A nanobody against a Pseudomonadota regulatory protein

The starting design is a 126-residue nanobody that rests its three binding loops, the CDRs, against strands and a connecting loop of a regulatory protein from Pseudomonadota.

Target sequence: MRKLRRDFLVATADIDWIQASGNYVNLHVRGHDYPLRSTMAAIEARLDPAGFVRIHRSYLVNLGQVQAIEPIDSGDARVHLRDATVLPCSRSHLAGFRAHAGQGAVTPKTDPLMA

Starting nanobody: QVQLVESGGGLVQAGDSLRLSCAASGRTSSTFFMGWFRQALGKEREFVAVINWSNGSTYYTDSVKGRFTISRDNAKNTVYLQMNSLKPEDTAVYYCARDEGDPPGQRKDQKYYKYWGQGTQVTVSS

A model of the two together, with the target as the first chain:
Amino acid sequence: MRKLRRDFLVATADIDWIQASGNYVNLHVRGHDYPLRSTMAAIEARLDPAGFVRIHRSYLVNLGQVQAIEPIDSGDARVHLRDATVLPCSRSHLAGFRAHAGQGAVTPKTDPLMA
Amino acid sequence: QVQLVESGGGLVQAGDSLRLSCAASGRTSSTFFMGWFRQALGKEREFVAVINWSNGSTYYTDSVKGRFTISRDNAKNTVYLQMNSLKPEDTAVYYCARDEGDPPGQRKDQKYYKYWGQGTQVTVSS
């Protein structure tokens, strides 16, 4: 695939989460995927750090879309988004994520894993 | 091992309401999300609504927002779909689905759901 310049406009406030995918990042915007040839580091630098947090080497999340943080036994966490998306948060990113989320008072429910 | 049984479908007129129920049997302690999907004749199965089993949060496809309500009864392992202001375009077989968690992803996508009911027909006449 040939590298194309970005040829669409996406308001950053409309981005729900971002996923690394090979030489691309996928911007998830209201249920649609917009691939962009970039790195996670490059896209992270273009985003408002008050609104977006790196939760995993492959994932950035819009804090406004975070509904809950669910710790799991490994020390990692699951991040639940308002659109029923579930993303991984690695334990190395969890402290930074909680610091940002603590400003919004986001806490896991007592039984987030109950069936 | 887990079985899902839908009920409450039927023939109604446009503007009417119906309530679907989906009872889960067997071992259900690992339920992560439950949801409703529907398939109209000649179309692919599509997402309708999901509920996060632990915290009760919900998400809907745009065409049903404000008309449909998904809810749960944890003690009965039952999920409900209250369908108000029904339209002929809501005519479909409605399927209940259950997800046990893993891998990460968008729970509006049917590929995450391991268990499916056999479906209940909803027909809305004009």
């Amino acid at each position: 695939m040939r590298k194309l310049r970005r040829d669409f406009l996406v308001a950053t406030a409309d981005i729900d989460w971002i996923q690394a995918s090979g030489n691309y990042v996928n911007l998830h915007v209201r249920g649609h995927d917009y691939p962009l040839r970039s790195t996670m580091a490059a896209i992270e630098a273009r985003l408002d750090p008050a609104g977006f947090v790196r939760i995993h080497r492959s994932y950035l999340v819009n804090l406004g879309q975070v509904q809950a943080i669910e710790p799991i036994d490994s020390g990692d966490a699951r991040v639940h988004l308002r659109d029923a998306t579930v993303l991984p948060c690695s334990r190395s990113h969890l402290a930074g994520f909680r610091a940002h989320a603590g400003q919004g008072a986001v806490t896991p429910k007592t039984d987030p894993l109950m069936a | 091992q887990v079985q899902l049984v839908e009920s409450g479908g039927g023939l109604v007129q446009a503007g009417d309401s119906l309530r679907l129920s989906c009872a889960a049997s067997g071992r259900t302690s690992s339920t992560f999300f439950m949801g409703w999907f529907r398939q109209a004749l000649g179309k692919e199965r599509e997402f309708v609504a999901v509920i996060n089993w632990s915290n009760g949060s919900t998400y809907y496809t745009d065409s049903v927002k404000g008309r449909f309500t998904i809810s749960r009864d944890n003690a009965k392992n039952t999920v409900y779909l209250q369908m108000n202001s029904l339209k002929p375009e809501d005519t479909a077989v409605y399927y209940c689905a259950r997800d046990e968690g893993d891998p990460p992803g968008q729970r509006k996508d049917q590929k995450y759901y391991k268990y499916w009911g056999q479906g209940t027909q909803v027909t809305v006449s004009s």

Residues are numbered sequentially along each chain, without an antibody scheme. The structures here are models, so every effect on binding is a prediction rather than a measurement.

In the binder's CDR1, Phe32 and Phe33 lie around target Val86. CDR2 reaches target Gln67, His80, Asp83 and Ala84. CDR3 makes backbone hydrogen bonds with target Ala84 and Val86, and its Asp102 forms a salt bridge with target Arg78. Each step mutates the template, meaning the best nanobody so far.

What does Y59H do in CDR2? Binder Tyr59 rests against target Asp83 and Ala84. With histidine there, predicted affinity falls, and the starting design remains the template. No reliable pose emerges, but the smaller, more polar ring may cover this patch less well.

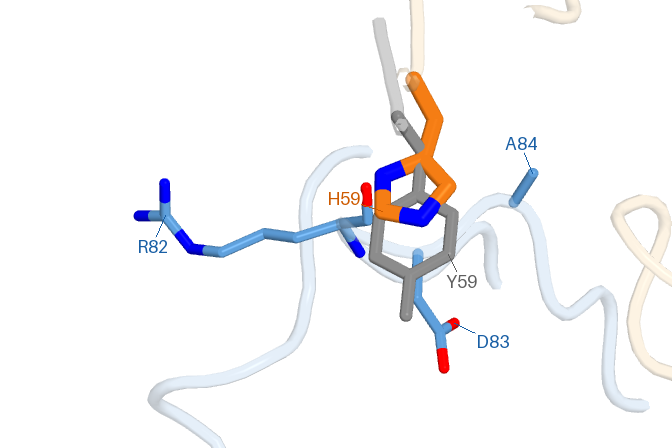
Y59H beside target Arg82, Asp83 and Ala84, with the old side chain gray, the new one orange and target residues blue. These views use one predicted model apiece and draw its polar contacts as dashes; the discussion ignores those that don't recur across predictions.

How does N55H+G105F fare? Binder Asn55 only grazes target Gln67 and Ala68, while Gly105 bonds to the backbone of target Val86. Computed binding goes down sharply, and the pair is dropped. The variant has no dependable pose. Either new ring might crowd the interface, but their effects cannot be separated.

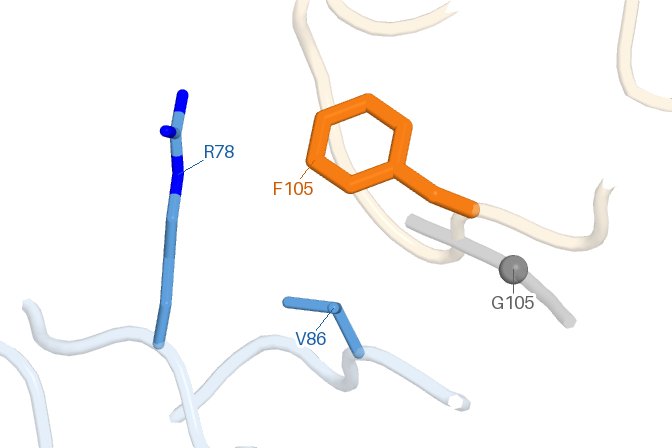
G105F with target Arg78 and Val86.

What follows from F33A+P104V? Binder Phe33 lies against target Ala84 and Val86, and Pro104 against target Pro88. The result is a far poorer predicted binder and is set aside. Its placement is uncertain, though losing aromatic surface, losing proline's restraint on the loop, or both could be responsible.

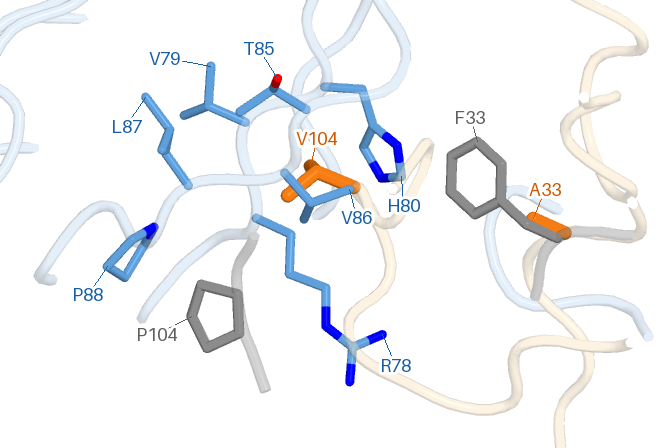
F33A+P104V, laid onto the template's pose, near target His80, Val86 and Pro88.

What happens with F32L+S57P? Binder Phe32 touches target Arg78, His80 and Val86, and Ser57 hydrogen-bonds to target Gln67. Predicted affinity rises, and this becomes the template. In a shifted pose, Leu32 still meets target Arg78 and Val86, Pro57 just brushes target Gln67, and binder Gln106 leaves target Trp17. The contacts do not explain the gain, which could come from either mutation.

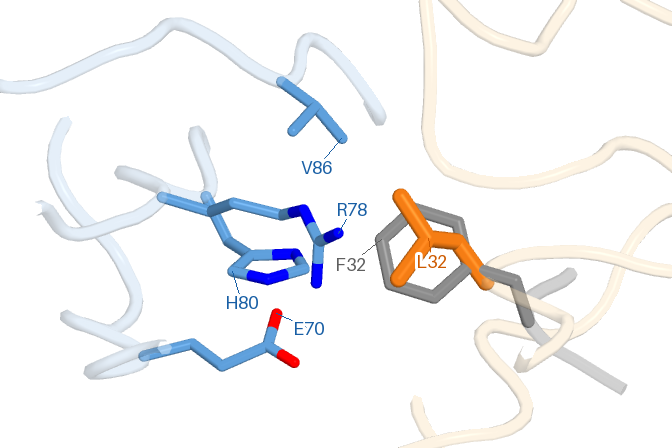
F32L among target Glu70, Arg78, His80 and Val86.

How does the template respond to S54R+R107F? Binder Ser54 lightly touches target Glu70, His80 and Leu113, while Arg107 shares a backbone hydrogen bond with target Ala84. Predicted affinity falls steeply, so neither mutation is kept. No trustworthy pose shows why. A backbone bond does not require arginine, but phenylalanine might reshape the loop, or Arg54 might be too bulky.

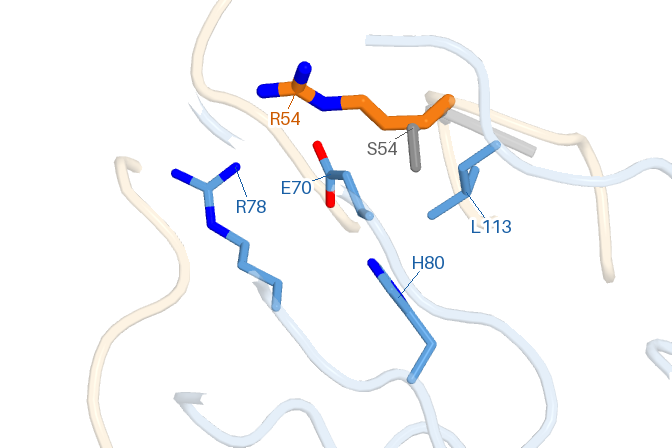
S54R, laid onto the template's pose, near target Glu70, His80 and Leu113.

What about S54M+Y59A? Binder Ser54 skims target Glu70, His80 and Leu113, and Tyr59 covers target Asp83 and Ala84. This is a much poorer predicted binder, and the template stands. The pose is unresolved. Removing the tyrosine ring is a plausible cause, given Y59H, although methionine may contribute.

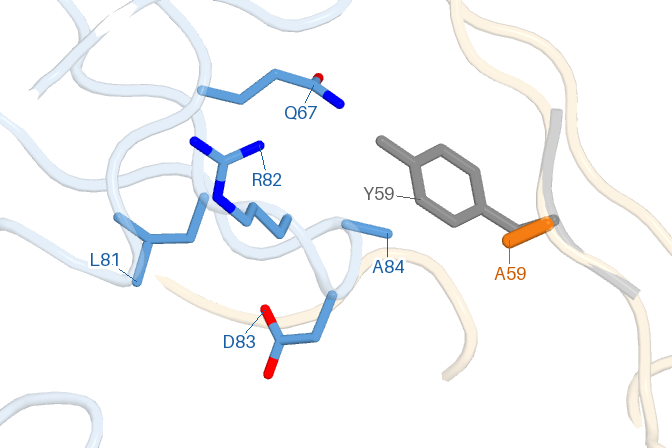
Y59A, laid onto the template's pose, near target Arg82, Asp83 and Ala84.

Where does F33Y+G105N lead? Binder Phe33 contacts target Ala84 and Val86, and Gly105 pairs with the backbone of that same valine. Computed binding goes down a long way, and both mutations are discarded. The variant cannot be placed reliably. Each adds a polar group near a nonpolar patch, which may be costly without a hydrogen-bond partner.

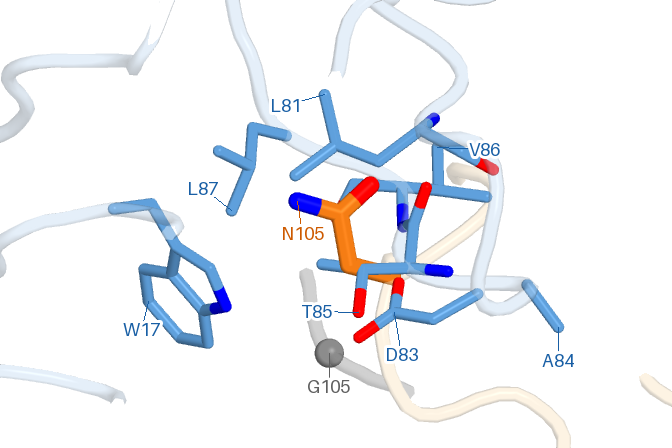
G105N, laid onto the template's pose, near target Ala84, Thr85 and Val86.

What is the effect of F33Y+Y59R? Both original binder rings touch target Ala84, with Phe33 also on target Val86 and Tyr59 on target Asp83. Predicted affinity falls heavily, leaving the template unchanged. Arginine might seem a natural partner for the aspartate, but no convincing pose supports that pairing, and either mutation could cause the loss.

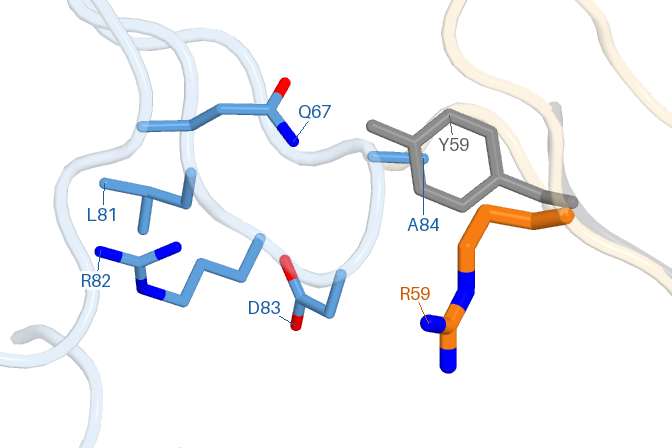
Y59R, laid onto the template's pose, near target Arg82, Asp83 and Ala84.

How does N55Y+G105S turn out? In this template, binder Asn55 leans on target Leu113, while Gly105 holds its backbone bond to target Val86. The pair makes a far poorer predicted binder and is not carried forward. Without a settled pose, crowding by tyrosine cannot be told apart from an effect of serine on the loop.

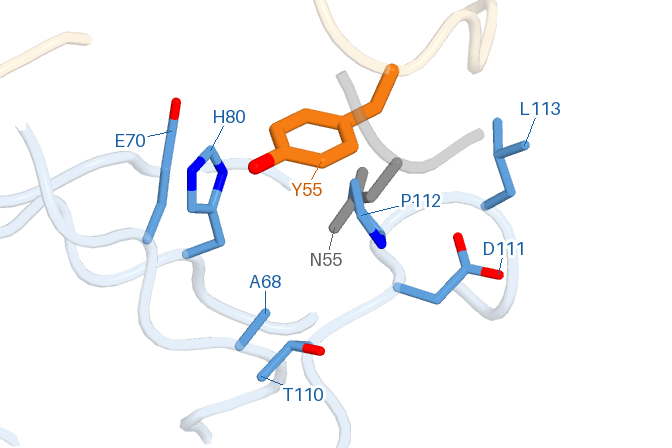
N55Y with target Ala68, Glu70, His80 and Leu113.

What does G105T do alone? Binder Gly105 meets target Val86 backbone to backbone. Computed binding stays about level, and the template keeps glycine. Thr105 preserves the bond and adds packing against the valine, while a shift in pose brings binder Ser54 and Asn55 onto target Glu70. Glycine is therefore not essential here, and extra contacts need not raise predicted affinity.

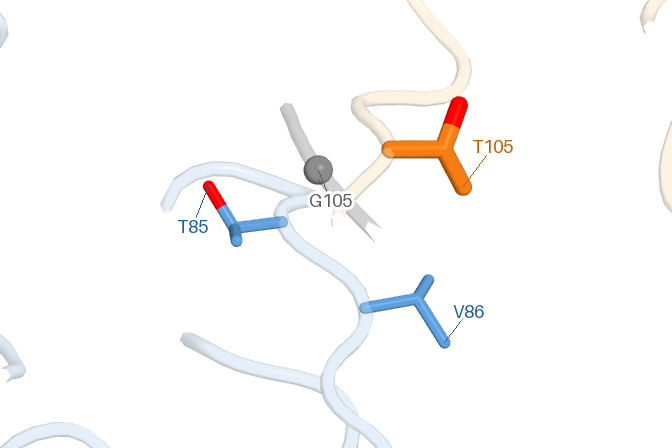
G105T beside target Thr85 and Val86.

What comes of S54D+Y59L? Binder Ser54 sits at the fringe of target Glu70, His80 and Leu113, and Tyr59 lies over target Asp83 and Ala84. Computed binding goes down markedly, and the template is retained. No firm pose is found. Aspartate might repel target Glu70, and leucine may be a poor substitute for a flat ring, but neither effect is isolated.

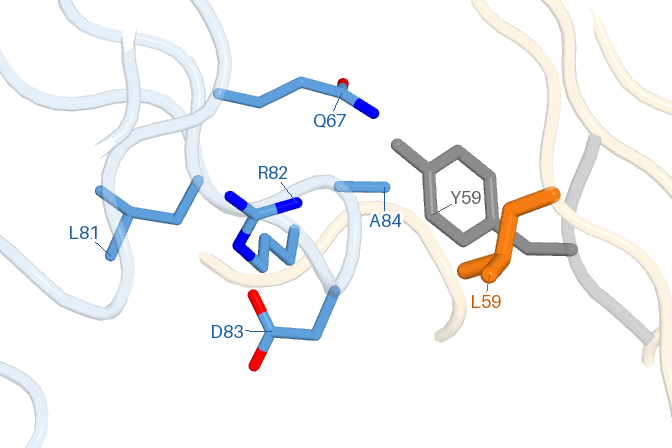
Y59L with target Gln67, Arg82, Asp83 and Ala84.

How does Q106K play out? Binder Gln106 rests on target Ala84 in this template. The mutation gives a much poorer predicted binder and is dropped. There are no dependable contacts to explain this, but a longer, positively charged side chain apparently fits badly, despite the nearby target Asp83.

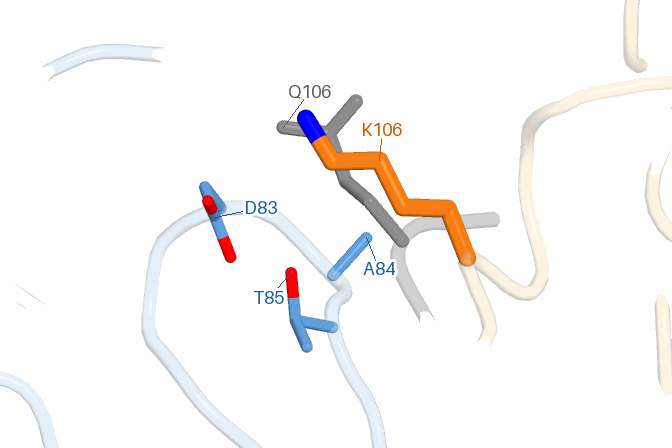
Q106K beside target Asp83, Ala84 and Thr85.

What changes with N55I? Binder Asn55 lies against target Leu113. Predicted affinity rises, and isoleucine joins the template. The pose adjusts, with Ile55 now against target His80. A branched hydrocarbon probably suits the histidine ring, and it costs less to remove from water than an amide does.

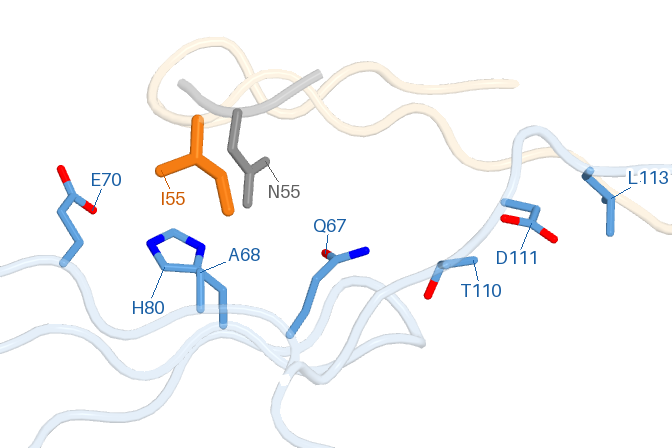
N55I among target Gln67, Glu70, His80 and Leu113.

What does P57I+Q106N bring? Binder Pro57 now sits on target Gln67, while Gln106 hydrogen-bonds to target Asp83 and touches both it and Thr85. Computed binding goes up, and both mutations enter the template. Ile57 spans target Gln67 and His80, and Asn106 bonds to the backbone of target Asp83.

As the pose shifts, binder Phe33 trades target Ala84 for His80, binder Ser54 and Ile55 settle on target Glu70, and binder Asn52 and Ile55 lose their contacts with target His80. Broader nonpolar cover and a shorter amide may both help, but neither earns the credit alone.

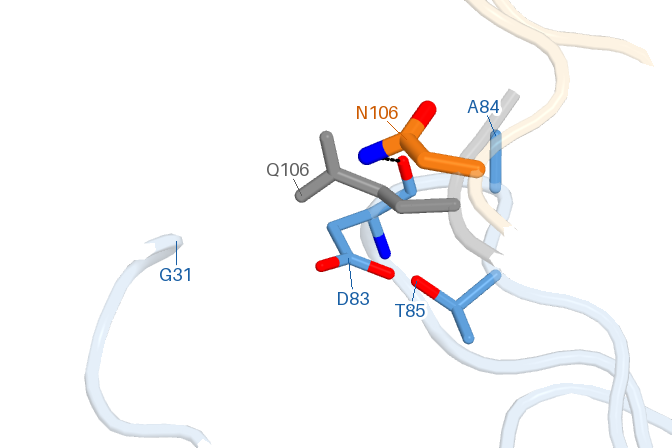
Q106N with target Asp83, Ala84 and Thr85.

How does Y112Q fare? Binder Tyr112, in CDR3, has no lasting contact with the target. Predicted affinity is essentially unchanged, so tyrosine stays. Gln112 makes no steady contact either, which probably explains the tolerance, although binder Asn106 gains a hydrogen bond to target Thr85.

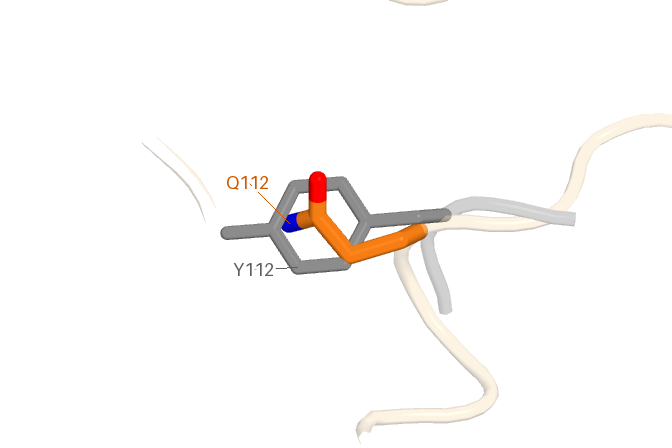
Y112Q, with no target residue close enough to be drawn.

What happens with G56E+G105L? Binder Gly56 has no consistent target partner, and Gly105 bonds to the backbone of target Val86. The variant is a poorer predicted binder and is not adopted. Glu56 finds no steady partner, while Leu105 keeps the bond and presses against the valine. Binder Tyr59 loses contact with target Arg82, which may contribute, but the responsible mutation is unclear.

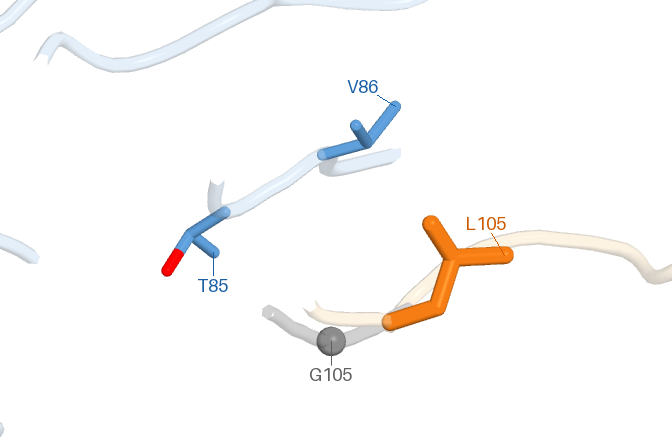
G105L beside target Thr85 and Val86.

The best design overall carries F32L+N55I+S57I+Q106N relative to the start. It is a far better predicted binder, with a confidently modeled interface.

Final nanobody: QVQLVESGGGLVQAGDSLRLSCAASGRTSSTLFMGWFRQALGKEREFVAVINWSIGITYYTDSVKGRFTISRDNAKNTVYLQMNSLKPEDTAVYYCARDEGDPPGNRKDQKYYKYWGQGTQVTVSS

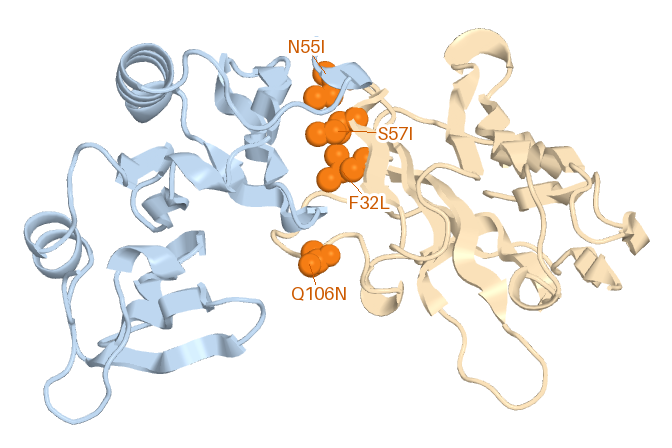
The final complex, with the target pale blue, the binder pale orange and side chains that differ from the start as orange spheres.

What does this target want from a binder? The predictions favor a CDR3 that follows the target's backbone, with binder Gly105, Asn106 and Arg107 bonding to target Val86, Asp83 and Ala84, respectively. Alongside them, the binder's acidic Asp102, never mutated, pairs with target Arg78, and its Pro104 rests on the target's Tyr59 and Pro88.

They also favor nonpolar side chains across the strands: binder Leu32 on target Arg78, Phe33 on target His80 and Val86, Ile55 on target Glu70, and Ile57 on target Gln67 and His80. Of the retained mutations, only N55I is shown to help by itself. The binder's small polar Asn52 and Ser54 hydrogen-bond to target Glu70, and its own Tyr59 covers target Arg82 to Ala84 while bonding to the backbone of target Leu81.

On the binder, the clearest things to avoid are histidine at 59 and lysine at 106, since each lowers predicted affinity alone. Other replacements of Tyr59, changes to Phe33, Ser54, Pro104 or Arg107, and rings at 55 are disfavored too, though seen only in pairs. Position 105 tolerates threonine, but no variant there is predicted to beat glycine.